User: What is the target, and where does the binder sit on it? These are the starting sequences.

Target: MEENSNFYLRLEELVRLSHKSNNQVERELGYPRNALNNYKGRGEPSAVRLLELASYFEVSPEFLIGKSLDKEVKSIKEIFERLNMAQRREIFELILDWILSLKESSLK

Binder: SDEFDDLLDELLEQLAEIVEEFGDPELYYFVLRKILELVQAYIDPGSTREERRRIRRQIGRDIKREFDKHLRRRRRRRRR

A model of the two together, with the target as the first chain:
Amino acid sequence: MEENSNFYLRLEELVRLSHKSNNQVERELGYPRNALNNYKGRGEPSAVRLLELASYFEVSPEFLIGKSLDKEVKSIKEIFERLNMAQRREIFELILDWILSLKESSLK
Amino acid sequence: SDEFDDLLDELLEQLAEIVEEFGDPELYYFVLRKILELVQAYIDPGSTREERRRIRRQIGRDIKREFDKHLRRRRRRRRR
Repeated sequence: MEENSNFYLRLEELVRLSHKSNNQVERELGYPRNALNNYKGRGEPSAVRLLELASYFEVSPEFLIGKSLDKEVKSIKEIFERLNMAQRREIFELILDWILSLKESSLK
Repeated sequence: SDEFDDLLDELLEQLAEIVEEFGDPELYYFVLRKILELVQAYIDPGSTREERRRIRRQIGRDIKREFDKHLRRRRRRRRR
């Protein structure tokens, strides 16, 4: 419990992806200086803070305090290794189609 | 084989990059969960070919719907 929590890791990622500094996010939310950095380590937000941050970044509170995605990625890879070649090809083509569709939409 | 495992890793990285462009990591989490549902349906020995096709179509619709929601959120935030 001495390492950064999943909450802090996801908060840090959301700030990075917003292209804003911690100070900018803190000012926009009306938080004191270093409020976000104080979650480093084992910090957990109050319910009010969790809801405010989730609303600000437009994500569910469940995502912010949720579990690591590493287990989902590992499970996907482990199951994929057990599929036969025809199944792997079908899944690969489907995922590629989704990626291409998402990229096309993002250009607008 | 390991060749397809490497390609899967590359595809997942491409998805992560798309999410970074949108500033919406919840979309990446959503898509990962849908991919997990898909591979679980494929490994299930009781699944039929028609059943897997139906799941593929439904997952595709779910992903597109969720993506469109996040695009609308991003456009509102960026144009101000």

Expert: The target is a helix-turn-helix transcriptional regulator from Lactococcus, possibly just one domain of it. The site is mostly helical, with a hydrophobic surface that includes I76, I79, F80, I91, F92, I95, W98 and I99, and charged residues such as K77, E81 and E90. The 80-residue minibinder meets it with three helices. All structures and binding effects here are computed, not measured.

User: What happens with binder E to S at position 26 and L to K at position 36?

Expert: Predicted affinity stays about level, so the starting design stands. Binder E26 lies against target V59 and F63 and hydrogen bonds to S60, whereas the serine touches target E13. Binder K36 retains leucine's contact with target I76, reaches I79 and hydrogen bonds to S75. Lysine's long carbon chain may stand in for leucine.

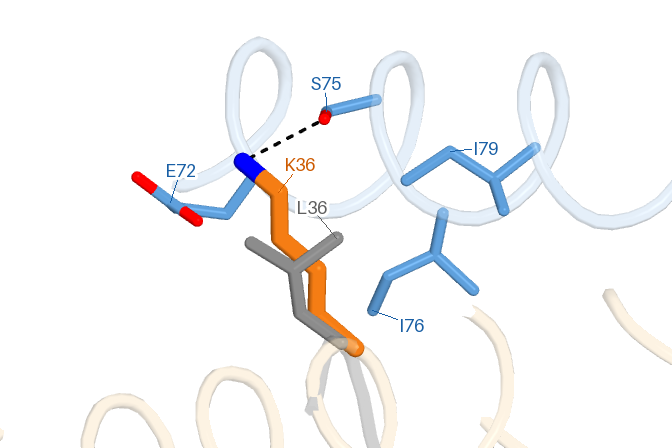
L to K at position 36 near target S75, I76 and I79, with the overlaid old side chain gray, the new one orange and target residues blue. Throughout, dashed lines are the polar contacts of just the one model drawn; only those that persist from model to model count as bonds in the text.

User: And D to T at position 5?

Expert: Predicted affinity rises, making this the best design so far. The aspartate in binder helix 1 sits close to target E81, another negative charge. Threonine keeps the contact without the charge, which probably relieves repulsion. A salt bridge also appears between binder D2 and target R88.

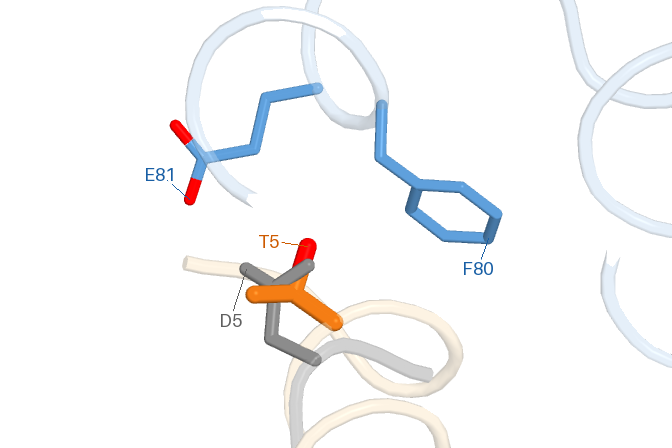
D to T at position 5, beside target F80 and E81.

User: What about Y to T at position 29?

Expert: The prediction hardly moves, and tyrosine stays. Either residue rests against target F63 and L69 from helix 2, suggesting that the aromatic ring is dispensable.

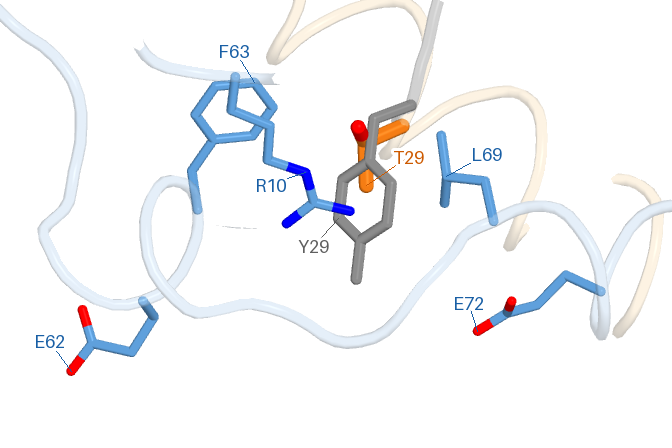
Y to T at position 29, with target F63, L69 and E72.

User: How about V to R at position 39 with G to A at position 60?

Expert: Predicted affinity falls sharply, and the candidate is dropped. Binder V39 nestles against target I79 and I91, while binder G60 only grazes target W98. The mutant cannot be placed reliably, so its contacts are unknown. A long, charged arginine plausibly fits poorly among isoleucines, though the alanine may contribute.

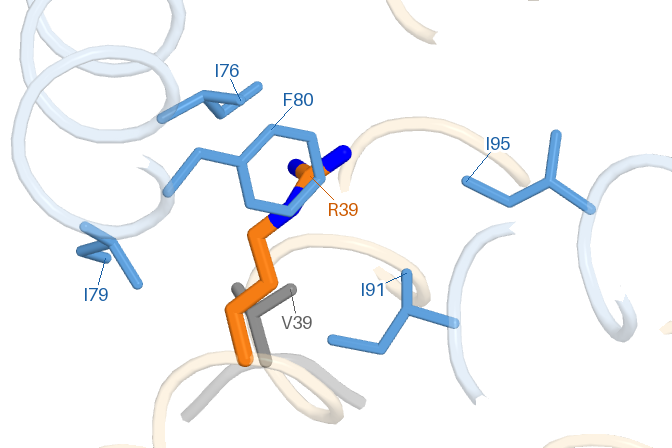
V to R at position 39, among target I76, I79, I91 and I95.

User: What does T to A at position 5 do?

Expert: It leaves predicted affinity essentially unchanged, so threonine remains. Alanine also touches target E81. This supports the idea that losing the negative charge matters more than gaining threonine's hydroxyl.

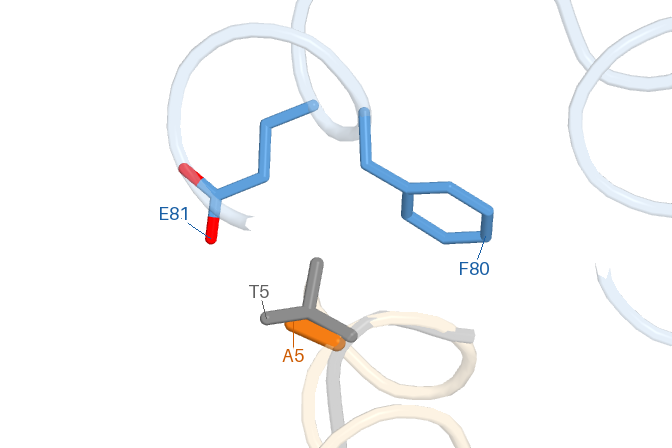
T to A at position 5, next to target F80 and E81.

User: What about F to W at position 4, L to F at position 38 and L to V at position 71?

Expert: Together they make predicted affinity fall steeply, and none is kept. Binder F4 contacts target F80, M85 and R88, binder L38 meets target I91, L94 and W98, and binder L71 has no consistent partner. No dependable bound arrangement emerges afterward. Either enlarged side chain could crowd its patch, but their effects cannot be separated.

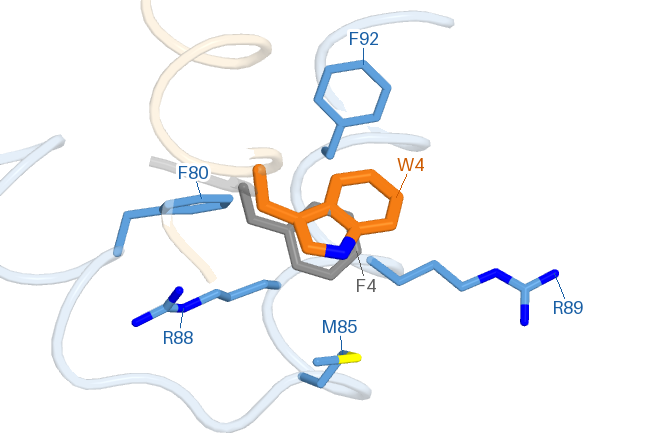
F to W at position 4, with target F80, M85, R88 and F92.

User: How does I to Y at position 59 fare?

Expert: Predicted affinity holds steady, and isoleucine stays. Both side chains reach target W98 from helix 3, and the ring finds no additional partner.

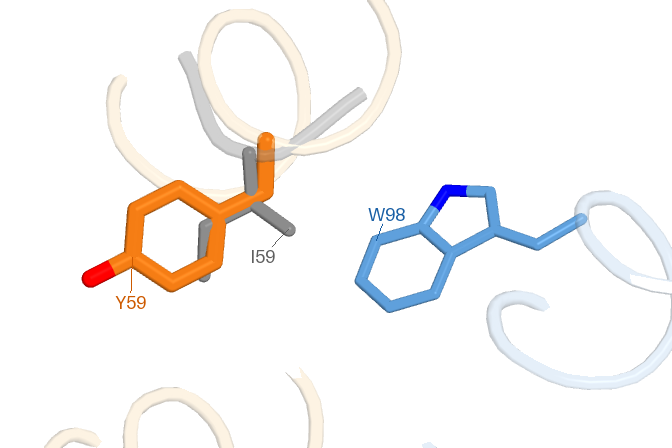
I to Y at position 59, beside target W98.

User: And L to I at position 15 with L to F at position 38?

Expert: Predicted affinity falls a long way, and both leucines stay. Binder L15 leans on target I99 beforehand, but the new contacts are too uncertain to describe. Both candidates with binder F38 fare badly, so a rigid ring beside target I91, L94 and W98 is a suspect, although neither isolates it.

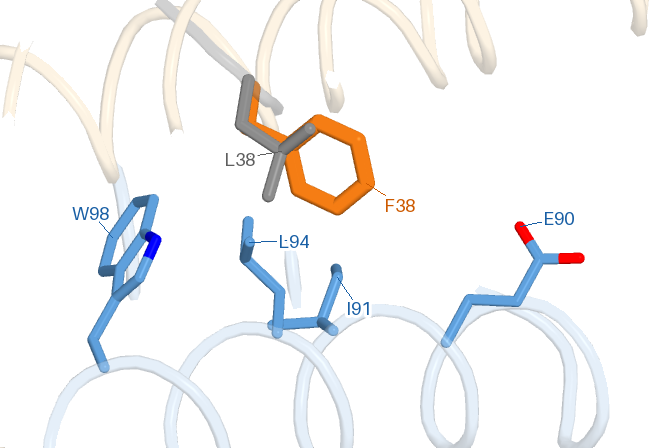
L to F at position 38, with target I91, L94 and W98.

User: What about F to Y at position 4 and I to L at position 18?

Expert: With this pair, predicted affinity rises, giving a new best design so far. Binder Y4 keeps phenylalanine's partners and adds target R89 and F92. Binder L18 touches target L102 as well as K103, which isoleucine already reaches. Broader packing at both ends of helix 1 may explain the gain, though neither mutation can take sole credit.

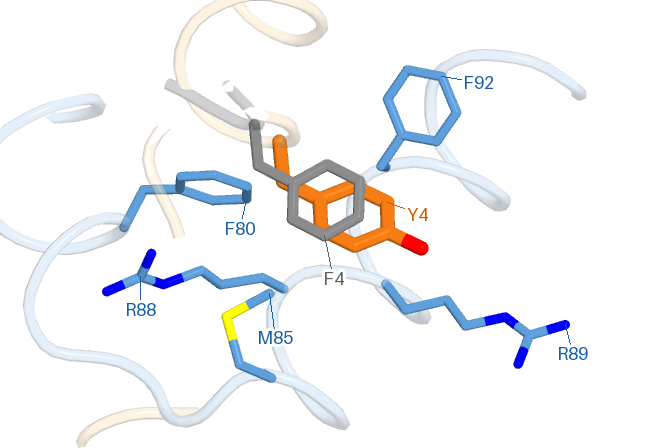
F to Y at position 4, among target F80, M85, R88, R89 and F92.

User: What follows from L to N at position 11 and F to Y at position 67?

Expert: Predicted affinity falls, so neither is kept. Binder N11 has leucine's neighbours, target F92, I95, L96 and I99, and burying a polar amide there is probably costly. Binder Y67 still touches target L102 and S105, loses S106 and hydrogen bonds to the S105 backbone. Its own effect is unclear.

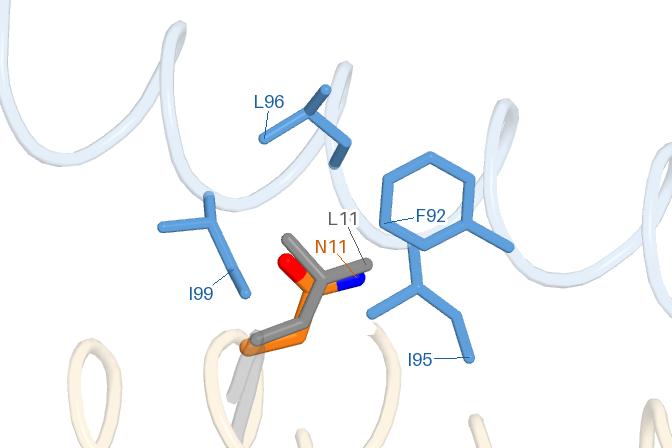
L to N at position 11, with target F92, I95, L96 and I99.

User: And E to F at position 26 with Q to I at position 40?

Expert: There is little change in predicted affinity, and the pair is set aside. Binder F26 trades target V59 for L17 while keeping F63. Binder I40 settles against target I79, which glutamine only brushes. Extra hydrophobicity here seems to offer no net benefit.

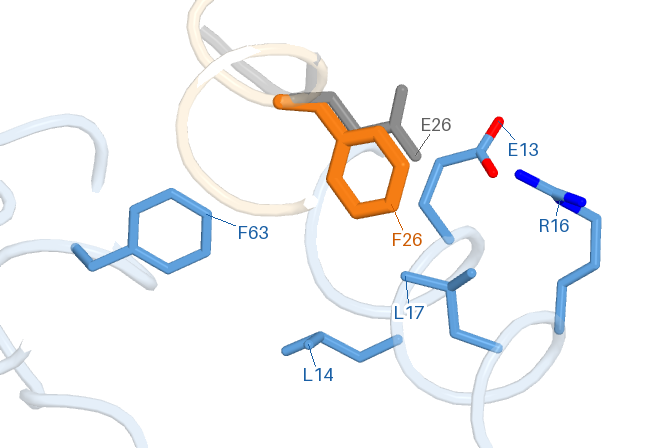
E to F at position 26, overlaid near target L17 and F63.

User: How about V to K at position 39 and I to L at position 43?

Expert: Predicted affinity falls heavily, and both are discarded. Binder V39 adjoins target I79 and I91, and binder I43 meets target I79, R82 and L83, but the mutant's placement is uncertain. As with arginine, a long, charged residue at 39 is the likely problem, though neither appears alone.

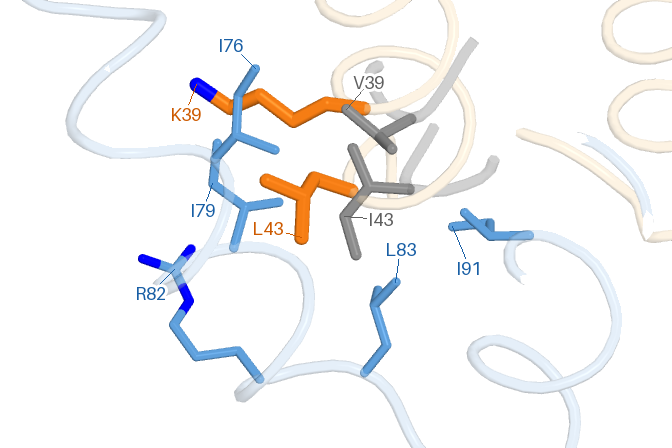
V to K at position 39 and I to L at position 43, with target I79, R82, L83 and I91.

User: What about L to K at position 8, E to K at position 26 and R to L at position 77?

Expert: A large fall in predicted affinity rules this candidate out. Beforehand, binder L8 touches target F80, binder E26 touches target V59 and F63, and binder R77 pairs with target E58. No trustworthy complex results. Placing a charge against F80 or removing the salt bridge could each hurt.

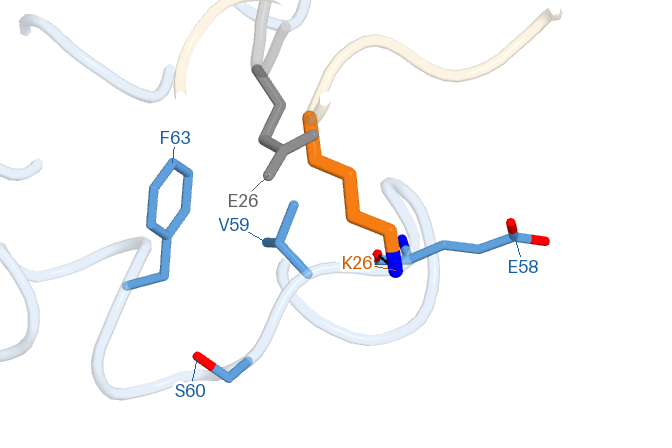
E to K at position 26, near target E58, V59, S60 and F63.

User: And L to Y at position 32 with R to E at position 75?

Expert: Predicted affinity falls, and neither carries forward. Binder L32 lies against target E72, V73 and I76, whereas tyrosine meets P61 and I76 and hydrogen bonds to the I76 backbone. Binder E75 loses arginine's faint contact with target K108. Binder L15 and P25 also lose contacts, suggesting that the bulkier ring shifts the binder.

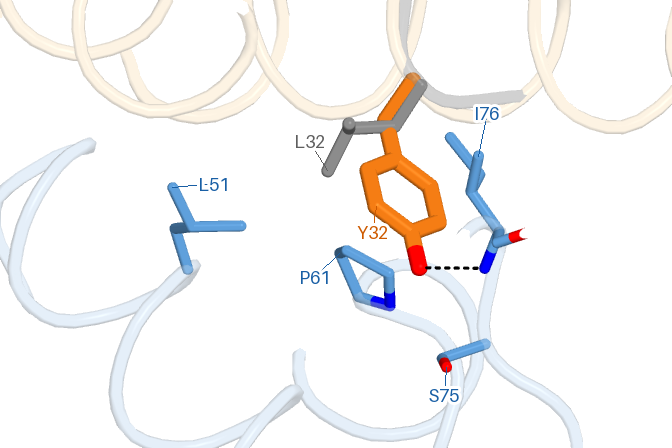
L to Y at position 32, overlaid near target P61, S75 and I76.

User: What happens with L to G at position 7, A to R at position 16 and R to A at position 56?

Expert: Predicted affinity rises, and all three join the best design so far. Binder G7 gives up most of leucine's contact with target F92, and position 16 has no regular partner either way. Binder A56 still touches target L94 but loses the salt bridge to E90. Although binder D2 gains contact with target M85 and a salt bridge to R88, these also appear in poorer candidates, so the contacts do not explain the gain.

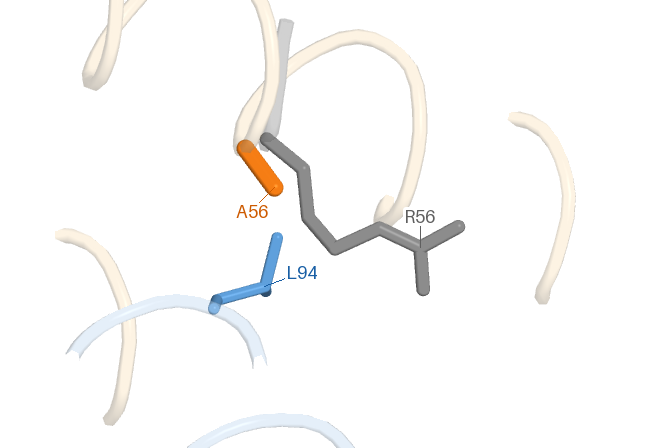
R to A at position 56, overlaid beside target L94.

User: How about L to T at position 12 and G to S at position 60?

Expert: This time predicted affinity falls, so both are dropped. Binder T12 loses leucine's light touch on target V73, while binder S60 hydrogen bonds to target W98, which glycine only skims. These contacts give no clear cause, though threonine may destabilize helix 1.

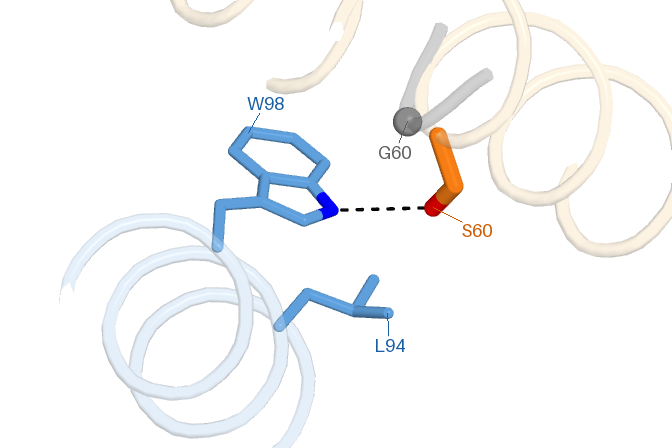
G to S at position 60, overlaid near target L94 and W98.

User: And E to P at position 21 with Y to R at position 29?

Expert: Predicted affinity rises, and both are kept. Binder P21 brushes target L17, where glutamate has no lasting contact. Binder R29 leaves target F63, keeps L69 and forms a salt bridge with E72. Since tyrosine and threonine fare alike here, the complementary charge plausibly helps, although proline may contribute.

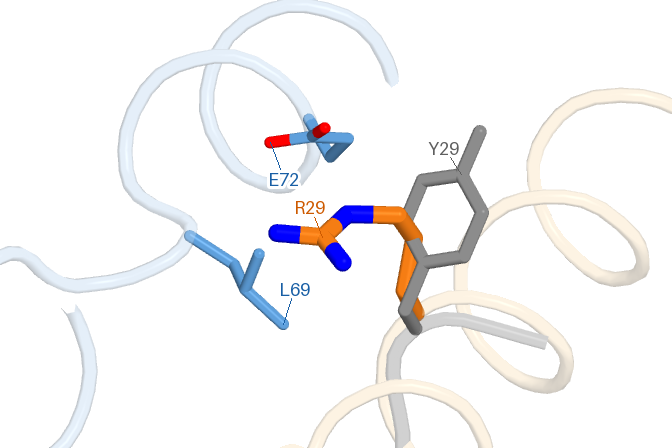
Y to R at position 29, overlaid beside target L69 and E72.

User: Which design is best overall, and what does this target want?

Expert: That last candidate is best, with a confidently modelled interface and predicted affinity far above the start. It carries Y4, T5, G7, R16, L18, P21, R29 and A56.

Final sequence: SDEYTDGLDELLEQLRELVEPFGDPELYRFVLRKILELVQAYIDPGSTREERRRIARQIGRDIKREFDKHLRRRRRRRRR

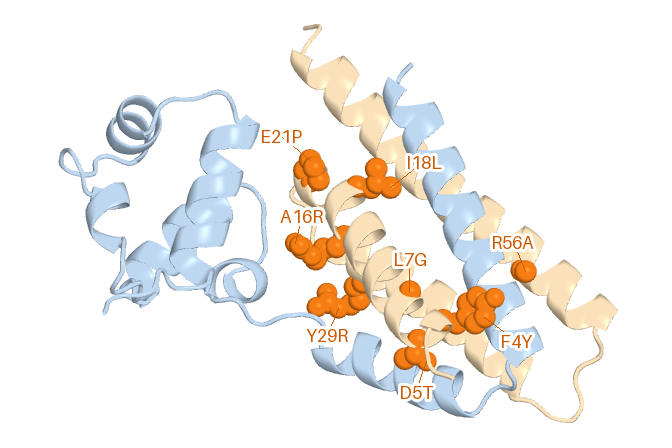
The final complex, with the target pale blue, the binder pale orange and side chains that differ from the start as orange spheres.

The predictions favor a hydrophobic binder face: L8, L11, L15 and L18 on helix 1, L32, I35, L38, V39 and I43 on helix 2, and I59, I63 and F67 along target W98 and L102. Tyrosines fit at binder positions 4 and 42. Around that face, they favor an uncharged residue at position 5 and complementary charges, with binder D2, D9, R29 and R77 meeting target R88, K77, E72 and E58 respectively.

They disfavor aspartate at binder position 5. Less certainly, because these mutations come with others, they argue against positive charges at 8 and 39, a polar residue at 11, and aromatic rings at 32 and 38.